The surface this binder covered was mostly helical: a patch of leucine, methionine, isoleucine and cysteine side chains, bordered by arginines and by loops carrying acidic residues. It belongs to an anti-sigma factor antagonist from Streptomyces, and the sequence used may be just one domain of that protein.

Target sequence: MRQEELSGYARENLDQPRVYGLDRTIVIELHGEIDLVAYQRMAPLFDAVAAGPEPVVVVDLSKVGFFDCSGISLLMRAHRRVSDRGGVLRVVCTHPLTLRMLRLTELTGVLSPAPTVAAARASLGDVTQRDA

The starting design was a 93-residue minibinder: SAERRALLQARESIPIIRAILRTRDKKRRRELLDELEARDVDDEDFADFVMIVLRLGRNMDDDDEDDREIARLFARAADRWSELVESRLAALA

Co-folded model of the target and the binder:
């Protein structure tokens, strides 16, 4: 088995999302190419993250190499499920082309892109913290 | 079945979506957008895709290289939708 074959296999494995917690926030960090096949595979993960009461979710696109409208559809689905349970969803995105795509499709207000996970979490603090 | 019907609706809409994304003729794109908007779409996820295609088609500037690159990304998404639809229809046969 040649090295280039191993490299191809390794690249496919690196497309797995990383899920981690930051206090009450669940961060879903996406990688690689987010297409419709990836959408189908990831939907159960997003559903599971949204299953609790008032889920607080950040979807981090900062390491995505390629993001098309299938990825937008995934985010729209996740936003609906999170909102239905009284939670909030925010997106981390700095890629200029992706941000322009969100503007052209009129989704900037819906998905609330932020430049960093810290910024996305700061925007959530008004909803969940000091009011308790 | 309801799943088969939704897949056939998507199969019928995908060529229209590709034409919207490929054409640089604003009059032709408007006609295609009207045609796409008039079609039934029962699948919620595909309906979301149709909605963002309609918005992109209305808002894009054909002379802007970034907008043309975005249209190419949407065309790749349409190709992936076509693959999914055909695979599911074959599985239901």
């Amino acid at each position: 088995m040649r090295q280039e074959e191993l490299s191809g296999y390794a690249r496919e494995n690196l497309d797995q999302p990383r899920v981690y917690g930051l206090d009450r926030t669940i961060v879903i960090e996406l990688h690689g190419e987010i297409d419709l096949v990836a959408y189908q595979r990831m939907a159960p993960l997003f559903d599971a993250v949204a299953a609790g009461p008032e889920p607080v979710v950040v979807v981090d696109l900062s390491k995505v190499g390629f993001f098309d409208c299938s990825g937008i559809s995934l985010l729209m689905r996740a936003h609906r499920r999170v909102s239905d349970r009284g939670g909030v969803l925010r997106v981390v995105c700095t890629h200029p082309l992706t941000l322009r795509m969100l503007r052209l499709t009129e989704l900037t207000g819906v998905l609330s892109p932020a430049p960093t996970v810290a910024a996305a979490r700061a925007s959530l603090g008004d909803v969940t913290q000091r009011d308790a | 079945s309801a799943e088969r019907r939704a897949l056939l609706q998507a199969r019928e809409s995908i060529p229209i979506i590709r034409a919207i994304l490929r054409t640089r003729d604003k009059k032709r794109r408007r006609e295609l957008l009207d045609e796409l908007e008039a079609r039934d779409v029962d699948d919620e996820d595909f309906a979301d895709f149709v909605m963002i295609v309609l918005r992109l088609g209305r808002n894009m500037d054909d002379d802007d290289e970034d907008d043309r690159e975005i249209a190419r990304l949407f065309a790749r998404a349409a190709d992936r939708w076509s693959e999914l639809v055909e695979s599911r229809l074959a599985a239901l046969a």

Every structure and every verdict on binding here was computed, and none was measured.

The binder faced the target with its third and fourth helices. Helix 3 ran past the target's Tyr39, Met76, Ile72 and Thr105, while helix 4 crossed its Leu97, Met101, Phe66 and Leu36. Each variant was made from the best design so far, called the parent, and compared with it. A mutation was carried forward only if it improved the ranking.

## Variant 1: E69V

Glu69, on binder helix 4, only grazed the target's Leu97. With valine in its place, the design ranked far lower. The prediction gave no reliable placement for the binder, so contacts could not explain the drop. Valine branches close to the backbone and is a poor helix former, which may have unsettled helix 4.

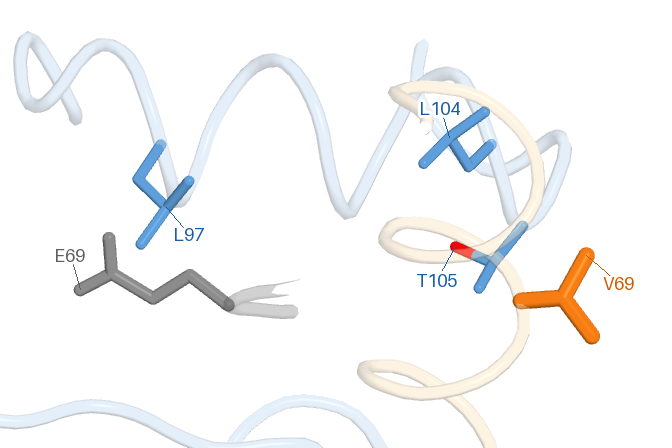
E69V, laid onto the parent's pose, with the old side chain in gray, the new one in orange and the target's Leu97, Leu104 and Thr105 in blue. Here and below, any dashes link polar atoms that lie close in one sampled model; only those that persist from model to model count as bonds in the text.

## Variant 2: R55T

From helix 3, the binder's Arg55 lay against the target's Thr105 and Glu106, hydrogen bonding to the backbone of the first and forming a salt bridge with the second. Threonine was predicted to bind worse. It still touched both residues but made neither polar interaction, and some helix 3 contacts with the target's Met76 and Arg80 also disappeared. Arginine's reach and positive charge probably suited this acidic edge.

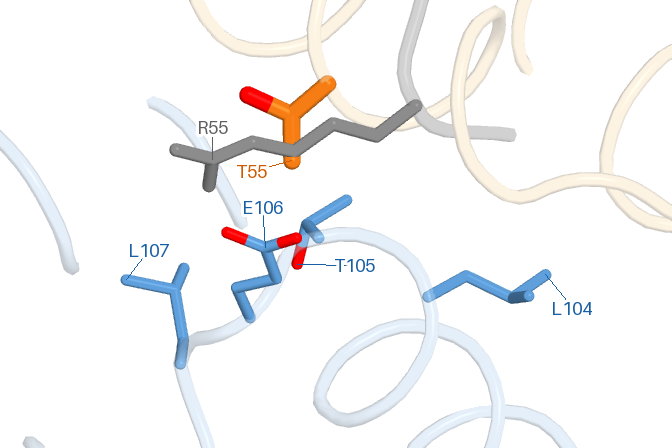
R55T beside target residues Leu104, Thr105, Glu106 and Leu107.

## Variant 3: F74L

The ring of Phe74, on binder helix 4, rested against the target's Cys69, Met101 and Thr105. The leucine variant was inferior by the score. Of those partners it kept only Cys69, and helix 3 lost contacts with the target's Met76 and Arg80. Although hydrophobic, leucine seemed too small to span the same patch.

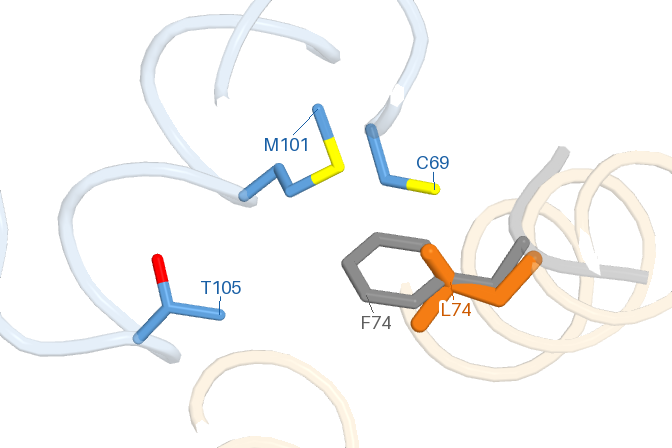
F74L among the target's Cys69, Met101 and Thr105.

## Variant 4: D67Q

Asp67, early in binder helix 4, formed a salt bridge with the target's Arg100 and leaned on its Leu104. Glutamine was predicted to weaken binding greatly. The Leu104 contact survived, but the salt bridge went, as did those from binder Asp45 to target Arg80 and from binder Arg55 to target Glu106. A neutral amide cannot replace a charge pair, and this pair may have helped to position the wider interface.

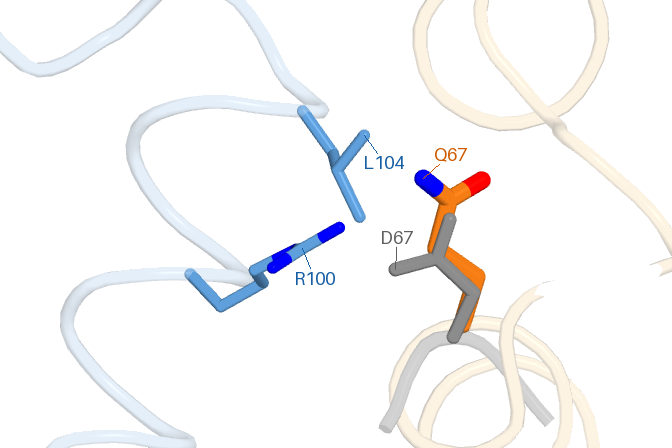
D67Q with the target's Arg100 and Leu104.

## Variant 5: D66V

Next door, the binder's Asp66 sat against the target's Leu97. Changing it to valine left the rank about the same. Valine only brushed Leu97 and Arg100 on the target, and binder Asp64 lost its salt bridge to that arginine, suggesting that neither original interaction was essential.

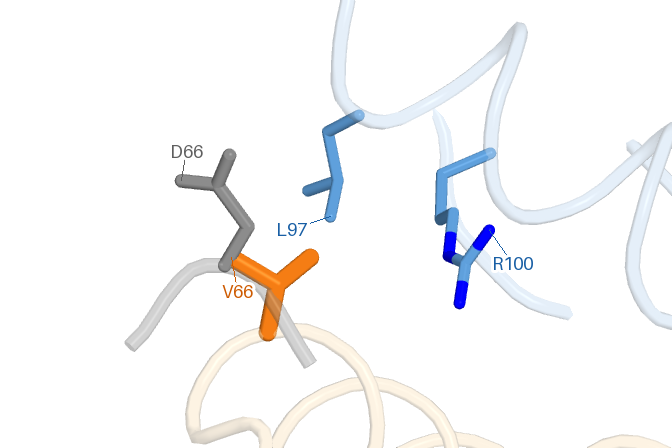
D66V near target residues Leu97 and Arg100.

## Variant 6: D66Y

The same binder aspartate, with its contact to the target's Leu97, was next replaced by tyrosine. This variant was predicted to bind about as well as the parent. The ring spread over the target's Pro96, Leu97 and Arg100, but covering more surface at this apparent rim of the interface brought no clear benefit.

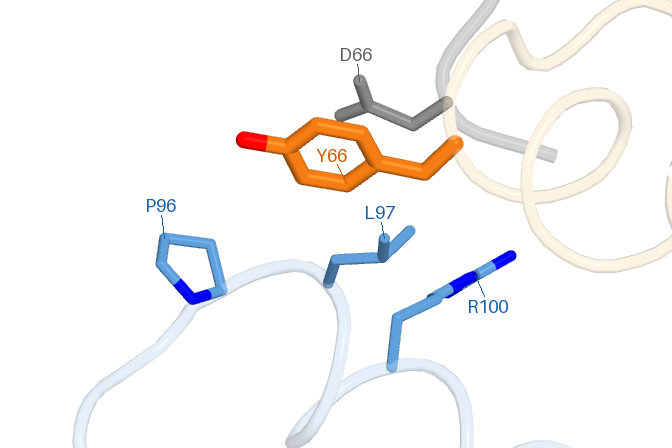
D66Y with the target's Pro96, Leu97 and Arg100.

## Variant 7: I52L

Ile52, in binder helix 3, nestled against the target's Ile72 and Thr105. Its isomer leucine ranked higher, and this variant became the parent. Leu52 kept both contacts and also reached the target's Met76, although binder Asp45 lost its salt bridge to target Arg80 and binder Phe74 slipped off target Thr105. Moving the branch one carbon outward probably fitted the hydrophobic surface better, and leucine also tends to favor helices.

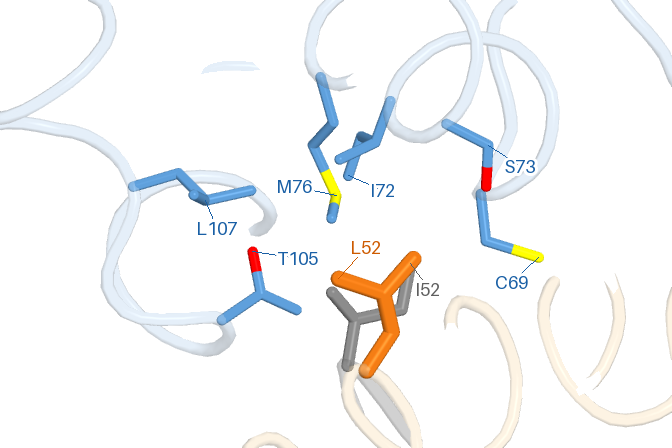
I52L surrounded by target residues including Ile72, Met76 and Thr105.

## Variant 8: D66E

In the new parent, binder Asp66 still touched the target's Leu97. Lengthening it to glutamate made little difference by the score. The Leu97 contact remained, binder Leu84 picked up the target's Leu36, and binder Asp64 lost its bridge to target Arg100. With valine, tyrosine and glutamate all tolerated, position 66 seemed to demand little of its side chain.

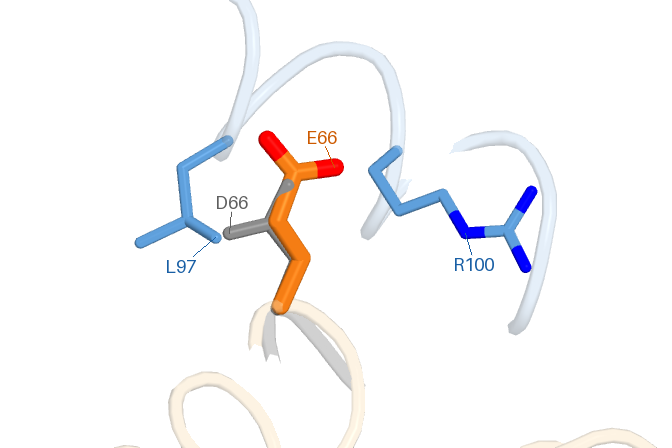
D66E alongside the target's Leu97 and Arg100.

## Variant 9: A77I

Ala77, on binder helix 4, made only glancing contact with the target's Cys69. Isoleucine there was predicted to weaken binding, even though it pressed against both Asp68 and Cys69 of the target. A bulky, branched group may have crowded a spot where the helix ran close to the target, or shielded the aspartate from water.

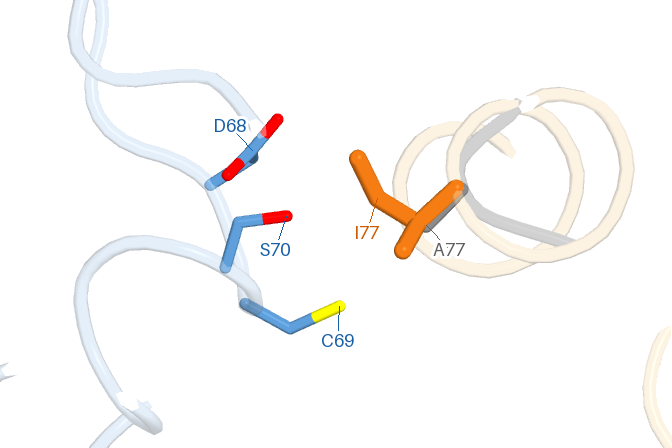
A77I facing target residues Asp68, Cys69 and Ser70.

## Variant 10: F74I

The binder's Phe74 now contacted the target's Cys69 and Met101. Swapping it for isoleucine gave a design that ranked lower. Like leucine before it, isoleucine held on to Cys69 and lost Met101. Both results pointed to a need for the ring's size and reach.

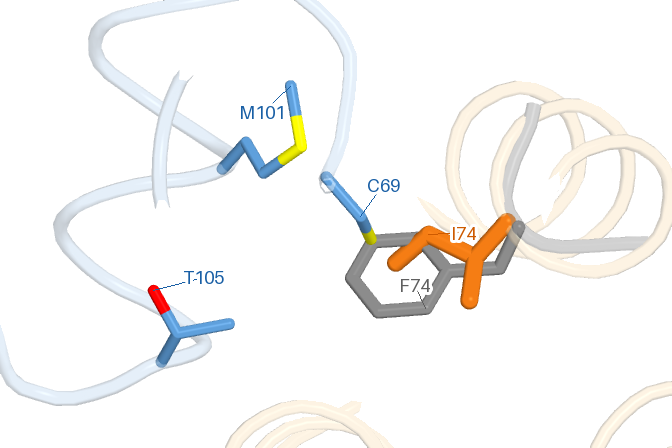
F74I with the target's Cys69, Met101 and Thr105.

## Variant 11: R58E

Arg58, on binder helix 3, just skimmed the target's Glu106. Reversing its charge with glutamate left predicted binding essentially unchanged. Glu58 had no lasting contact with the target, so this position probably lay too far out for its charge to count.

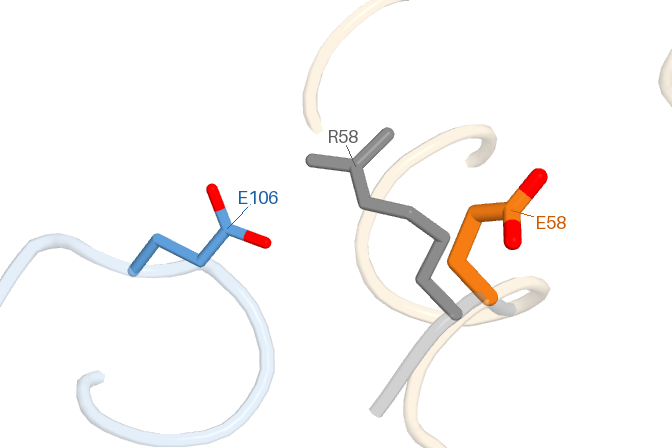
R58E and the target's Glu106.

## Variant 12: R80Q

The binder's own Arg80, on helix 4, formed a salt bridge with the target's Asp35 in the parent. Glutamine proved superior by the score, and it joined I52L in the new parent. Gln80 lay against the target's Asp35 and Leu36, hydrogen bonding to the aspartate and to the leucine's backbone, while binder Glu69 lost contact with target Leu97. The shorter amide apparently fitted this spot closely enough to outweigh the lost charge pair.

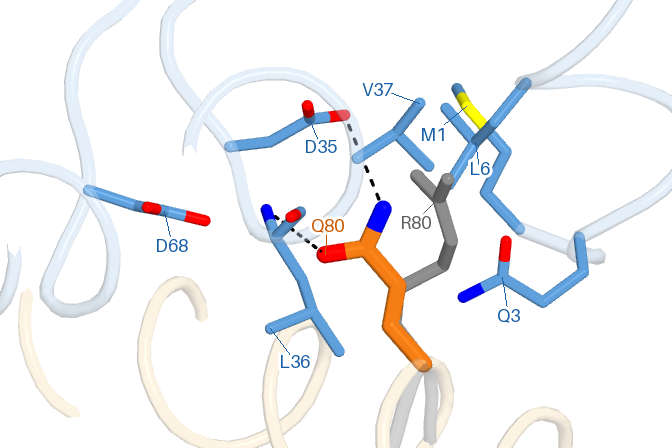
R80Q, with the old binder laid onto the new pose, near the target's Asp35, Leu36 and Val37.

## Variant 13: E83D

Farther along helix 4, the binder's Glu83 had no consistent partner on the target. The aspartate variant ranked level with the parent. It found no partner either, and shortening a side chain outside the interface while keeping its charge presumably changed little.

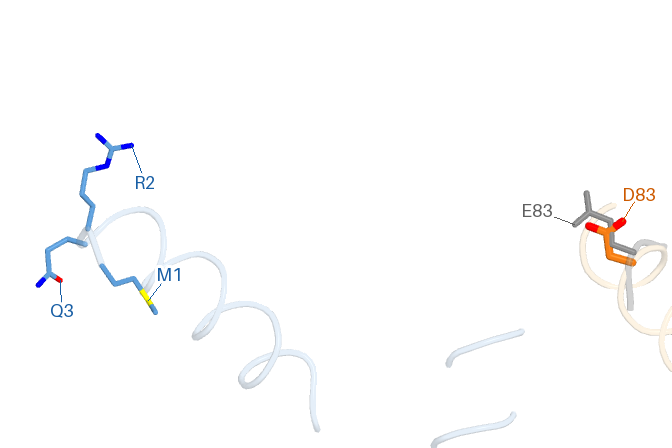
E83D with target residues Met1, Arg2 and Gln3.

## Variant 14: F49Y

Phe49, on binder helix 3, rested on the target's Cys69. Tyrosine was predicted to bind about equally well. Its ring kept that contact, and there seemed to be room for the hydroxyl. Elsewhere, binder Arg76 gained salt bridges to the target's Glu33 and Asp35, and binder Leu84 met target Gln40, with no clear effect on the rank.

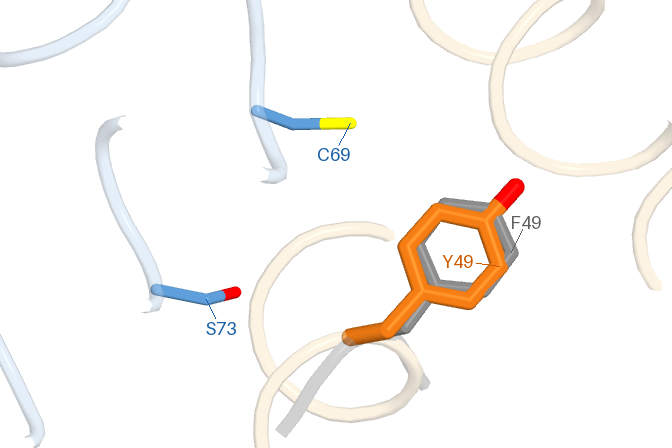
F49Y beside the target's Cys69 and Ser73.

## Variant 15: L52S

In this parent, binder Leu52 was tucked among the target's Cys69, Ile72, Met76 and Thr105. With serine there, the design was predicted to bind worse. The small polar side chain scarcely reached the last three and left Cys69 altogether. Binder Glu44 gained a contact with target Arg80, while binder Gln80 no longer lay snugly against target Asp35. The likeliest cost was leaving a hydrophobic patch unfilled.

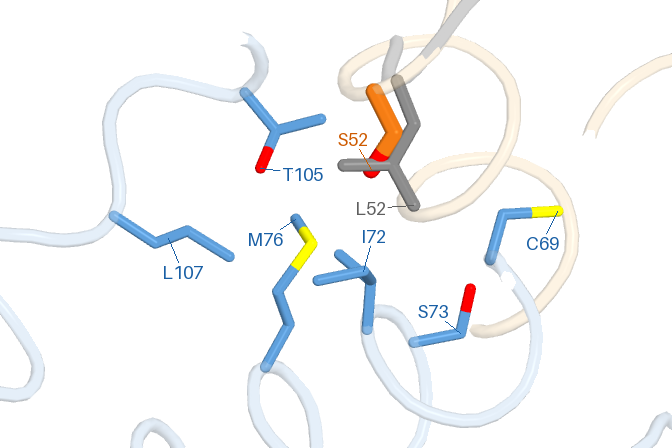
L52S amid the target's Cys69, Ile72, Met76 and Thr105.

## Variant 16: N59A

Asn59, late in binder helix 3, touched the target's Leu104 and hydrogen bonded to its backbone and to target Glu106. Trimming it to alanine hardly moved the ranking. Ala59 kept only a faint contact with Leu104, binder Asp67 drew away from that leucine, and binder Leu84 reached target Gln40. The lost hydrogen bonds may have been worth little more than bonds to water.

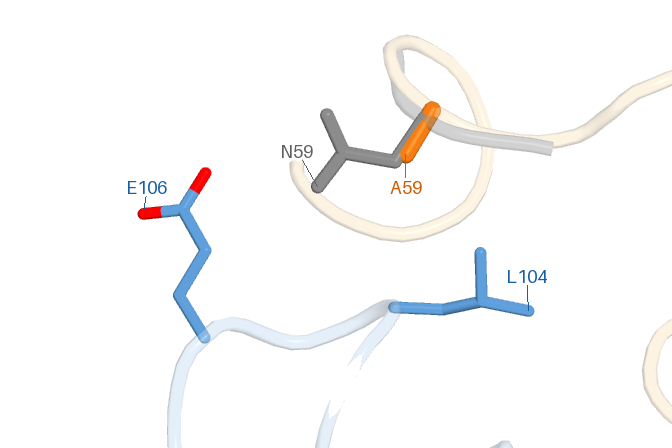
N59A next to target residues Leu104 and Glu106.

## Variant 17: R76F

The binder's Arg76, on helix 4, lay across the target's Phe66. By the score, phenylalanine was on a par with it. The new ring touched the same residue, suggesting that either an aromatic ring or arginine's long side chain could cover it. Binder Glu69 also regained its contact with target Leu97.

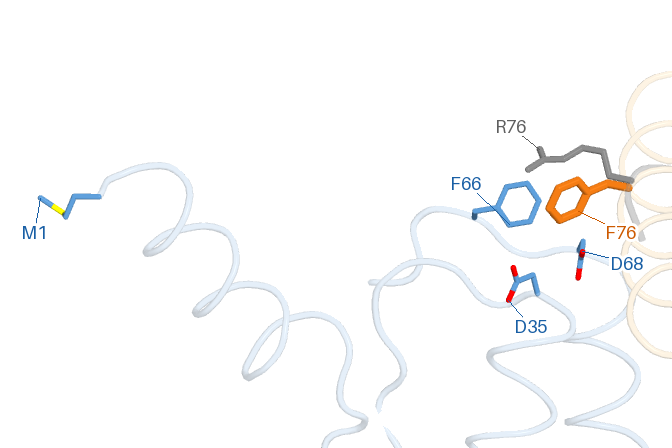
R76F with the target's Phe66, Asp35 and Asp68.

## The resulting design

The best design overall was variant 12, carrying I52L/R80Q, and it ranked far higher than the start.

Final sequence: SAERRALLQARESIPIIRAILRTRDKKRRRELLDELEARDVDDEDFADFVMLVLRLGRNMDDDDEDDREIARLFARAADQWSELVESRLAALA

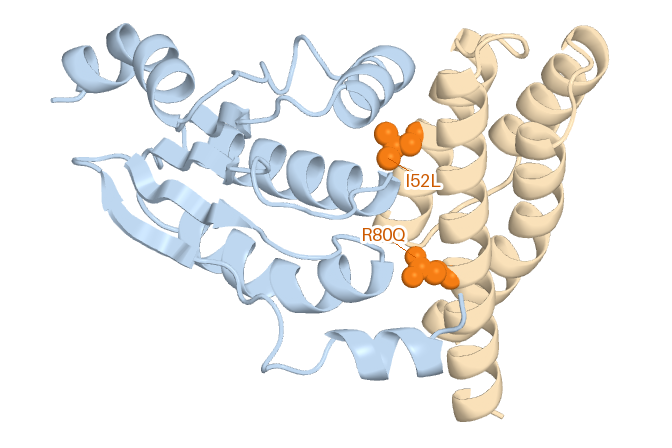
The final complex, with the target in pale blue, the binder in pale orange and the I52L/R80Q side chains as orange spheres.

## What this target wants from a binder

At the center, the predictions favored well-fitted hydrophobic side chains: leucine at binder position 52, against the target's Ile72, Met76 and Thr105, and phenylalanine at 74, spanning its Cys69 and Met101. Nearby, at binder position 77, little alanine was preferred to isoleucine.

Around that core they favored particular polar partners: binder Asp67 for target Arg100, binder Arg55 for target Glu106 and the Thr105 backbone, and binder Gln80 for target Asp35 and the Leu36 backbone. Binder positions 58, 59, 66, 76 and 83 tolerated the replacements tried, and 49 accepted either aromatic ring, so extra contacts alone were a poor guide to rank.

The changes to avoid, by these predictions, were shrinking binder residues 52 or 74, adding branched bulk at 77, and removing the charged side chain at 55 or especially 67. Valine in place of binder Glu69 was also strongly disfavored, even though the glutamate made little contact with the target.